# Mutations in a nanobody against a Sulfolobaceae antibiotic biosynthesis monooxygenase

The target was an antibiotic biosynthesis monooxygenase from Sulfolobaceae, or possibly one domain of it.

Target sequence: MVSAIITYKVKSEKIKDFEEKAMAMIGLLRKNAKGLNDIKLYRNVEDFTEYIIYMEWENITELMEFPFYSYFKDIMEYGSKNVLIEKPKLRILG

Starting nanobody, numbered sequentially rather than by an antibody scheme: QVQLVESGGGSVQAGGSLRLSCAASGVTEPILRMGWFRQAPGKQREFVAAINDQFDFIYYADSVKGRFTITRDNAKNTMYLQMDSLKPEDTAVYYCNARISSRGRPSEKYWGQGTQVTVSS

All structures and binding effects were computed rather than measured, and may be mistaken.

Mutant 1. The binder received p.Arg33Met in CDR1 and p.Phe55Val in CDR2. Arg33 had lain against target Met64 and Phe68 and formed a salt bridge with Glu65, while Phe55 had touched target Ile6, Pro67, Pro88 and Leu90. Predicted recognition was poorer than in the running best, the starting design. No reliable binding geometry emerged, and either the lost charge or the lost ring could have been responsible.

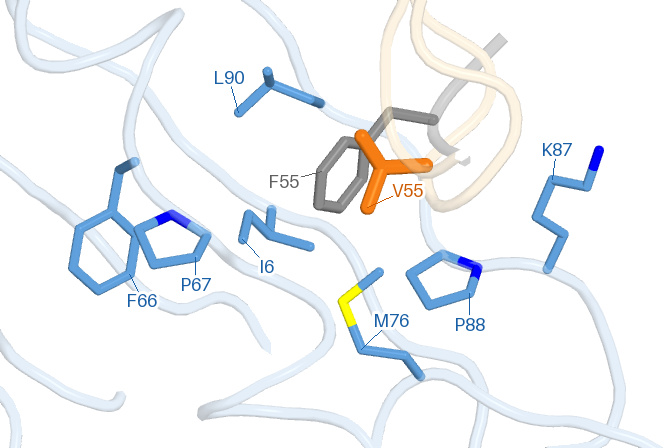
The p.Phe55Val site, with the old side chain gray, the new one orange, and target residues including Ile6, Pro67, Pro88 and Leu90 blue. In every panel, a dashed line is a polar contact in that particular model; the text goes by what most predictions agree on, which may be fewer bonds.

Mutant 2. The mutation p.Phe55Ile alone replaced the ring lying among target Ile6, Pro67, Pro88 and Leu90. Its computed effect was to weaken binding. The binder could not be placed with confidence, but a shorter, branched side chain probably covered this nonpolar patch less well.

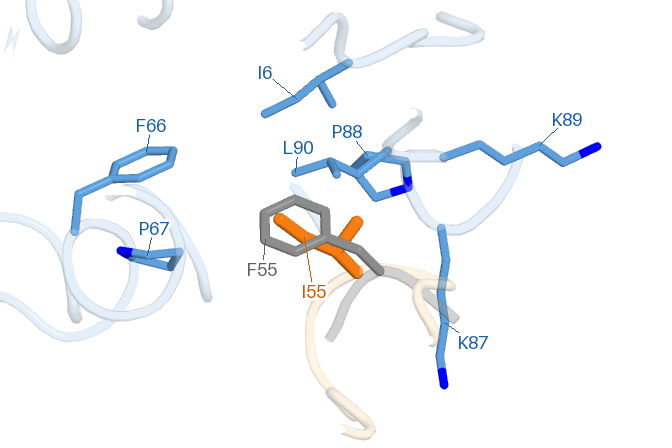
The p.Phe55Ile site with target Ile6, Pro67, Pro88 and Leu90.

Mutant 3. In CDR2, p.Tyr59Val shortened a residue that had rested on target Ile60, Met64 and Ile92. The predicted effect on binding was unfavorable. New contacts remained uncertain, though valine plausibly lacked the reach to span these helix and strand residues.

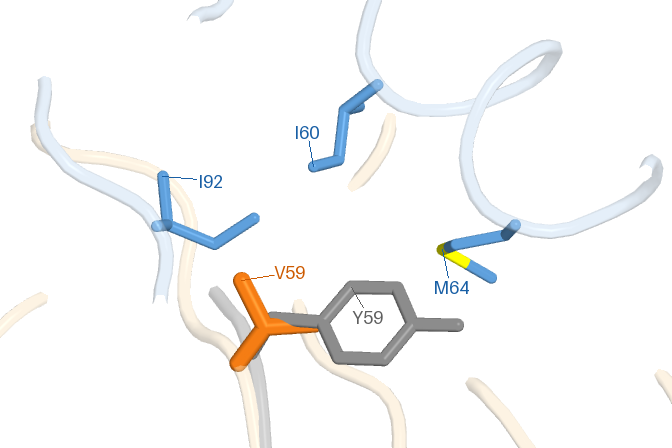
The p.Tyr59Val site with target Ile60, Met64 and Ile92.

Mutant 4. With p.Tyr59Glu, an acid replaced the same ring beside target Ile60, Met64 and Ile92. Introducing it decreased the modelled affinity. No dependable complex resulted, perhaps because nonpolar neighbors offer a carboxylate nothing in exchange for its water.

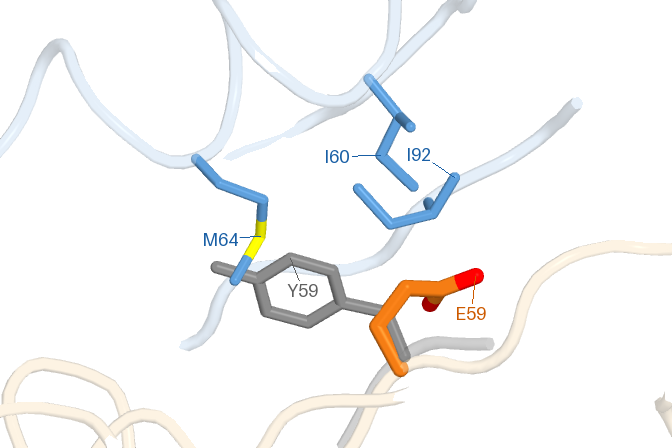
The p.Tyr59Glu site with target Ile60, Met64 and Ile92.

Mutant 5. In CDR1, p.Leu32Tyr enlarged a side chain that had leaned on target Phe68. It appeared detrimental to predicted binding. The binder's placement was unresolved, and the larger ring may have lacked room in this version of the interface.

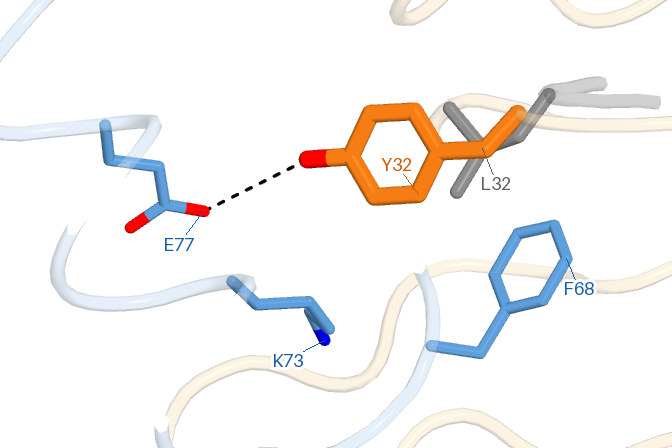
The p.Leu32Tyr site with target Phe68, Lys73 and Glu77.

Mutant 6. The mutation p.Arg33Phe removed the arginine that had touched target Met64 and Phe68 and paired with Glu65. The computed strength of binding grew, and this mutant became the running best. Phe33 kept both nonpolar partners without the salt bridge, while binder Phe37 lost contact with target Met64. An aromatic ring apparently suited this surface well enough to outweigh those losses.

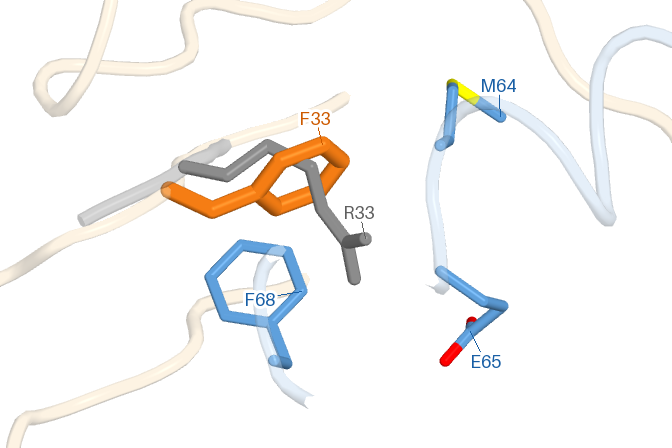
The p.Arg33Phe site with target Met64, Glu65 and Phe68.

Mutant 7. With Phe33 carried forward in the binder, p.Leu32Phe replaced the leucine adjoining target Phe68. Predicted recognition was far poorer than in the running best. The complex was poorly defined, and crowding by adjacent rings in CDR1 was one possible cause.

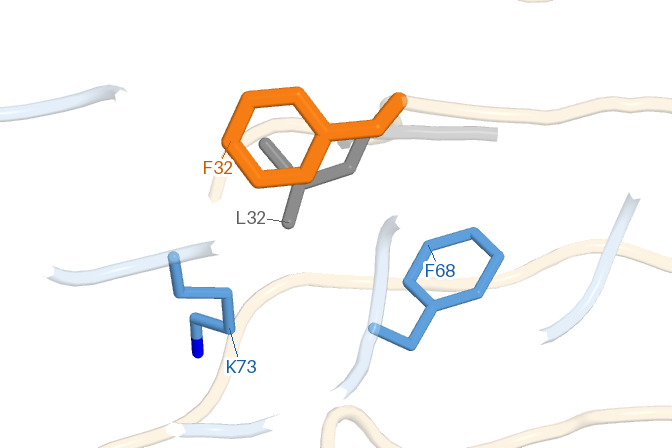
The p.Leu32Phe site with target Phe68 and Lys73.

Mutant 8. In CDR2, p.Asp56Lys reversed the charge of a residue that had lain against target Lys87 in a salt bridge. Its modelled effect was to weaken binding greatly. No trustworthy arrangement was found, probably because an attractive pair had become two repelling lysines.

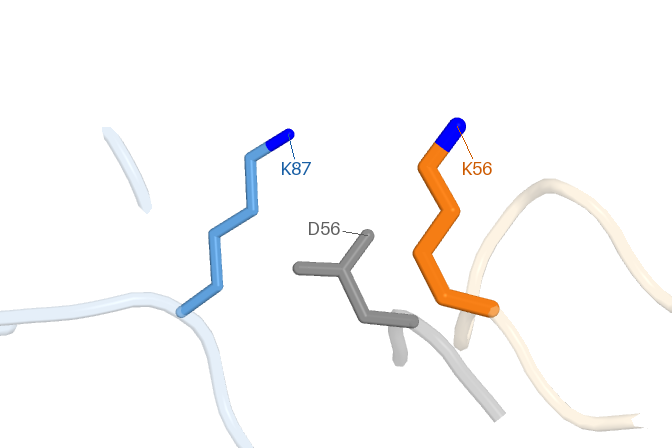
The p.Asp56Lys site with target Lys87.

Mutant 9. The mutation p.Phe33Ile exchanged the ring on target Met64 and Phe68 for a branched aliphatic group. The predicted effect on binding was strongly unfavorable. Its contacts could not be assigned, but the result suggested that hydrophobicity could not substitute for a broad, flat ring.

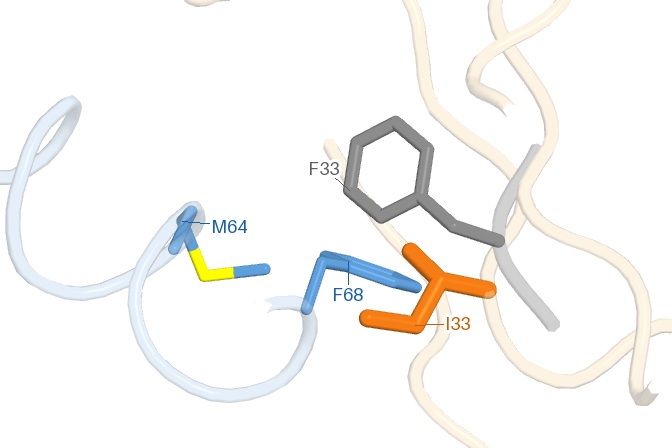
The p.Phe33Ile site with target Met64 and Phe68.

Mutant 10. The mutation p.Tyr59Phe removed only the hydroxyl from a residue that now touched target Ile60, Met64 and Leu90. Introducing it sharply decreased the computed affinity. The binding geometry became uncertain, and the earlier contacts, which included no hydrogen bond from this hydroxyl to the target, did not explain the loss.

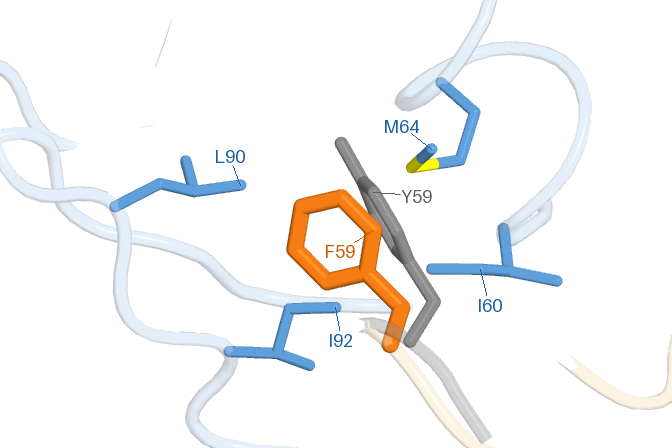
The p.Tyr59Phe site with target Ile60, Met64, Leu90 and Ile92.

Mutant 11. In CDR3, p.Ser101Gly removed a side chain that had only grazed target Lys73. It appeared highly detrimental to predicted binding. No convincing complex emerged. So faint a contact hardly explained this, although glycine may have loosened the loop.

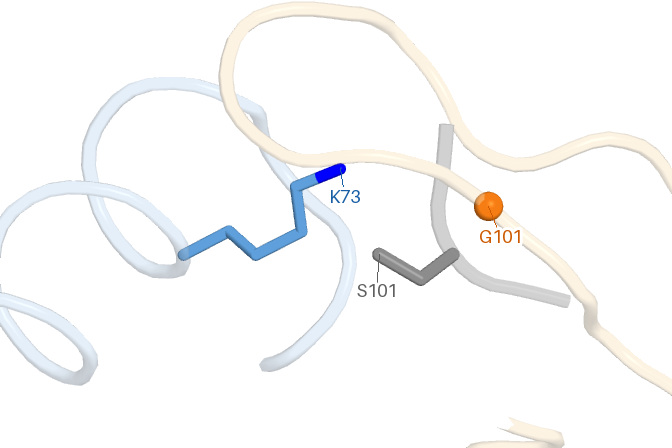
The p.Ser101Gly mutant laid onto the earlier design's pose, with target Lys73.

Mutant 12. With p.Phe33Ser, a small polar residue replaced the ring against target Met64 and Phe68. The modelled strength of binding shrank markedly. The binder had no well-defined placement, and serine presumably left that nonpolar surface uncovered.

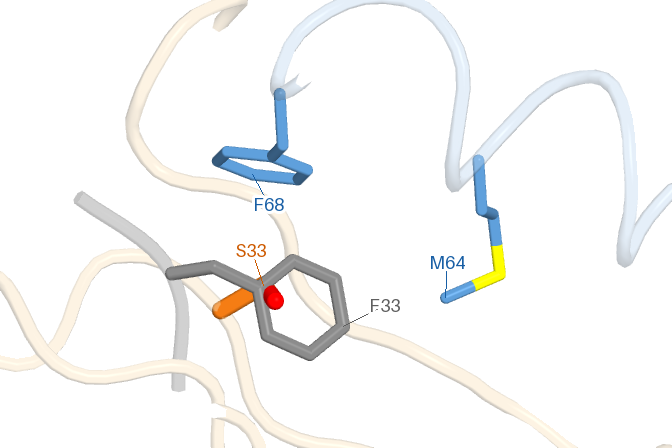
The p.Phe33Ser site with target Met64 and Phe68.

Mutant 13. In CDR3, p.Lys109Leu removed a lysine that had formed a salt bridge with target Glu65. Predicted recognition was much poorer than in the running best. New contacts were indeterminate. With binder Arg33 already gone, this charge pair may have been especially valuable.

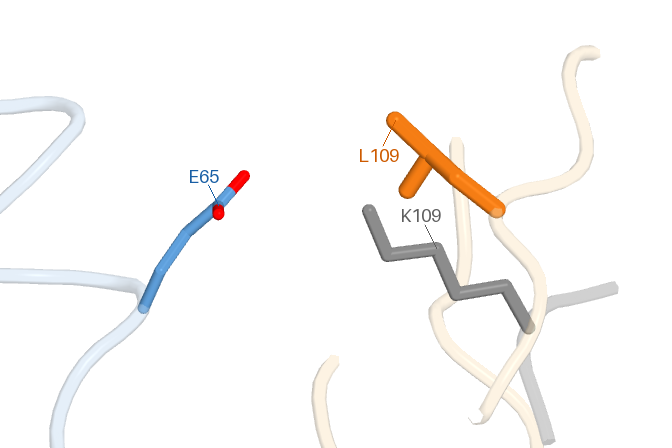
The p.Lys109Leu site with target Glu65.

Mutant 14. This mutant combined p.Asp56Pro in CDR2 with p.Ser102Trp in CDR3. Asp56 had paired with target Lys87, and Ser102 had made a backbone hydrogen bond to target Lys73. Together the mutations were predicted to weaken binding severely. No reliable structure distinguished among a lost salt bridge, a backbone constrained by proline and the bulk of tryptophan as causes.

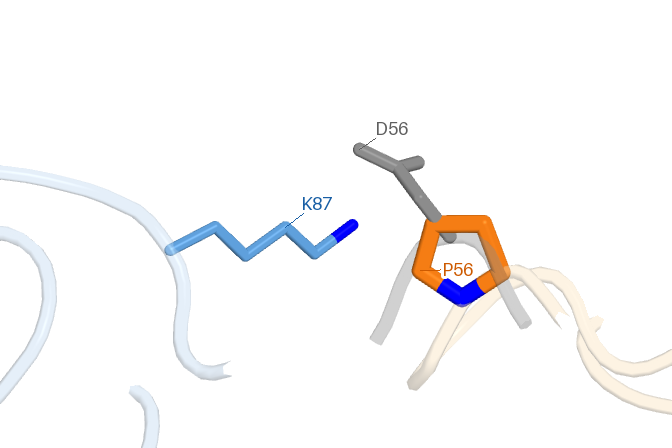
The p.Asp56Pro site with target Lys87.

Mutant 15. The mutation p.Tyr59Trp enlarged the ring on target Ile60, Met64 and Leu90. The computed effect on binding was very unfavorable. The indole's contacts were unresolved. Since valine, glutamate and phenylalanine had also fared worse, the site seemed to favor both the shape and the hydroxyl of tyrosine.

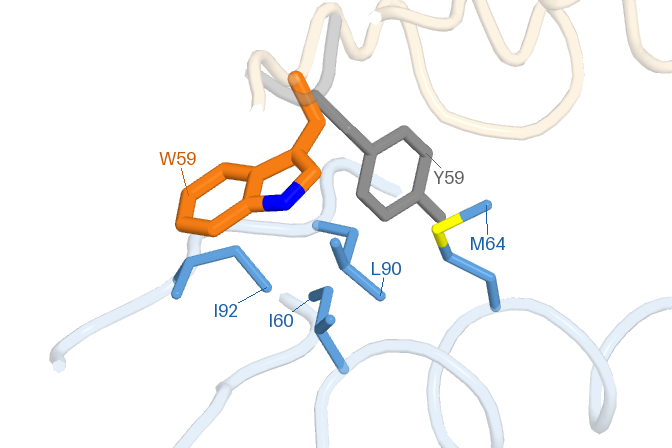
The p.Tyr59Trp site with target Ile60, Met64, Leu90 and Ile92.

Mutant 16. In CDR2, p.Gln54Phe accompanied p.Phe55Ser. Gln54 had hydrogen-bonded to the backbone of target Pro67, and Phe55 had nestled among target Ile6, Pro67, Phe72, Pro88 and Leu90. Introducing the pair greatly decreased the predicted affinity. No dependable geometry was obtained. Loss of the binder's Phe55 ring was a likely contributor, given mutant 2, but the two effects could not be separated.

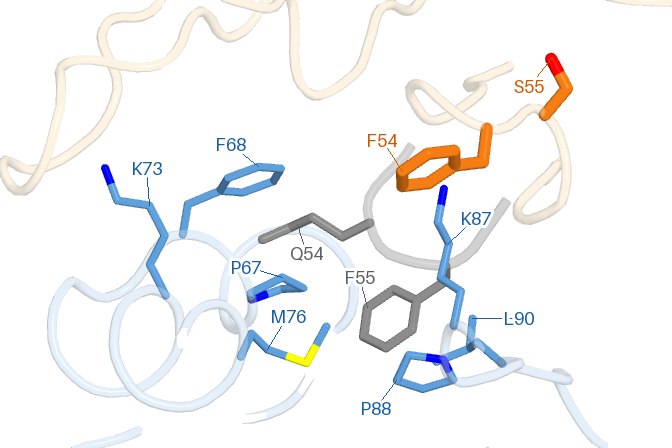
The p.Gln54Phe and p.Phe55Ser mutant laid onto the earlier design's pose, with target Pro67, Phe68, Pro88 and Leu90.

Mutant 17. Also in CDR2, p.Asn52Met accompanied p.Phe57Gly. Asn52 had only brushed target Pro67 and Phe68, whereas Phe57 had rested on target Leu90 and Ile92. The pair appeared beneficial to predicted binding, and both entered the running best. Met52 lay against target Met64 and Pro67, while Gly57 made no lasting contact. Binder Phe47 gained packing and a backbone hydrogen bond with target Thr61, and binder Tyr59 left target Ile60 and hydrogen-bonded to the backbone of target Leu90. Added nonpolar contact and reduced bulk may have let the interface resettle, though neither mutation was tested alone.

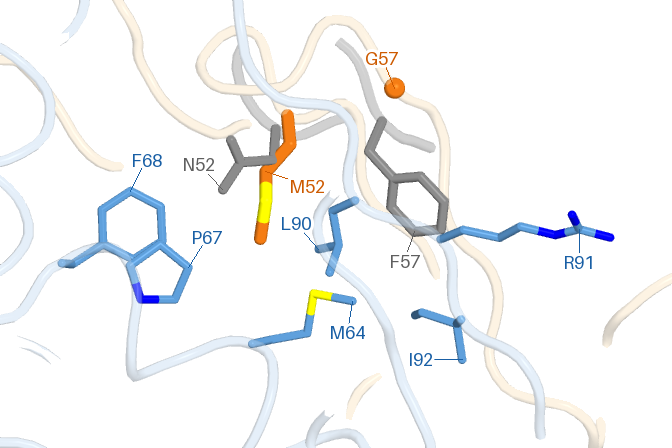
The p.Asn52Met and p.Phe57Gly sites with target Met64, Pro67, Leu90 and Ile92.

Mutant 18. The mutation p.Leu32Phe was made in the new running best, where Leu32 had no persistent target contact. The computed strength of binding grew substantially, and the mutation was kept. Phe32 met target Tyr69, and binder Phe37 engaged target Thr61, Met64 and Glu65. Binder Phe33, Met52 and Phe55 lost contact with target Phe68, Pro67 and Phe72, respectively. The same mutation had fared far worse in mutant 7, so the intervening CDR2 changes had probably allowed a fit that could accommodate the ring.

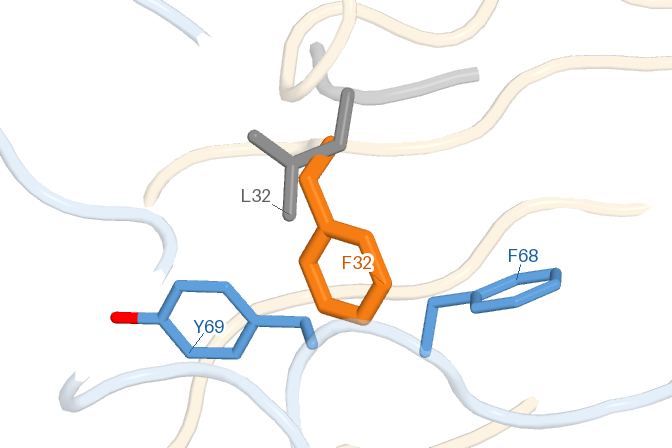
The p.Leu32Phe site with target Phe68 and Tyr69.

The best design overall was mutant 18, carrying p.Leu32Phe, p.Arg33Phe, p.Asn52Met and p.Phe57Gly. Its interface was modelled with confidence, and its predicted binding far surpassed that of the starting design.

Final sequence: QVQLVESGGGSVQAGGSLRLSCAASGVTEPIFFMGWFRQAPGKQREFVAAIMDQFDGIYYADSVKGRFTITRDNAKNTMYLQMDSLKPEDTAVYYCNARISSRGRPSEKYWGQGTQVTVSS

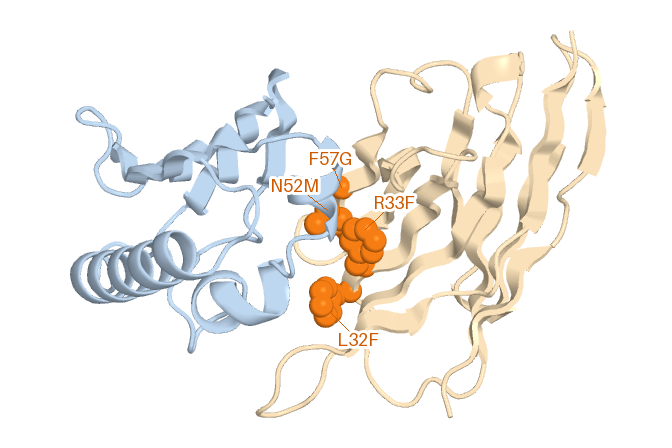
The final complex, with the target pale blue, the binder pale orange and side chains differing from the start as orange spheres.

The predictions favored a binder that covered the target's nonpolar helix and strand surfaces with well-fitted hydrophobic side chains. Binder Phe55 occupied the patch around target Ile6, Phe68, Met76, Pro88 and Leu90. Binder Met52 and Tyr59 spanned target Met64 and Leu90, with the tyrosine also bonding to the target backbone, and framework Phe37 and Phe47 covered target Thr61 and Met64. Phenylalanine was preferred at binder position 33, although it kept no clear contact in the final complex. At position 32 it was favored only once Met52 and Gly57 were present.

Around this core, the predictions favored complementary polar groups: an acid at binder position 56 for target Lys87, and basic residues near target Glu65, which finally formed a salt bridge with binder Arg45, touched binder Arg99 and accepted a backbone hydrogen bond from binder Lys109. In the binder, they disfavored nonaromatic replacements for Phe33 or Phe55, every tested substitute for Tyr59, charge reversal at 56, leucine at 109 and glycine at 101.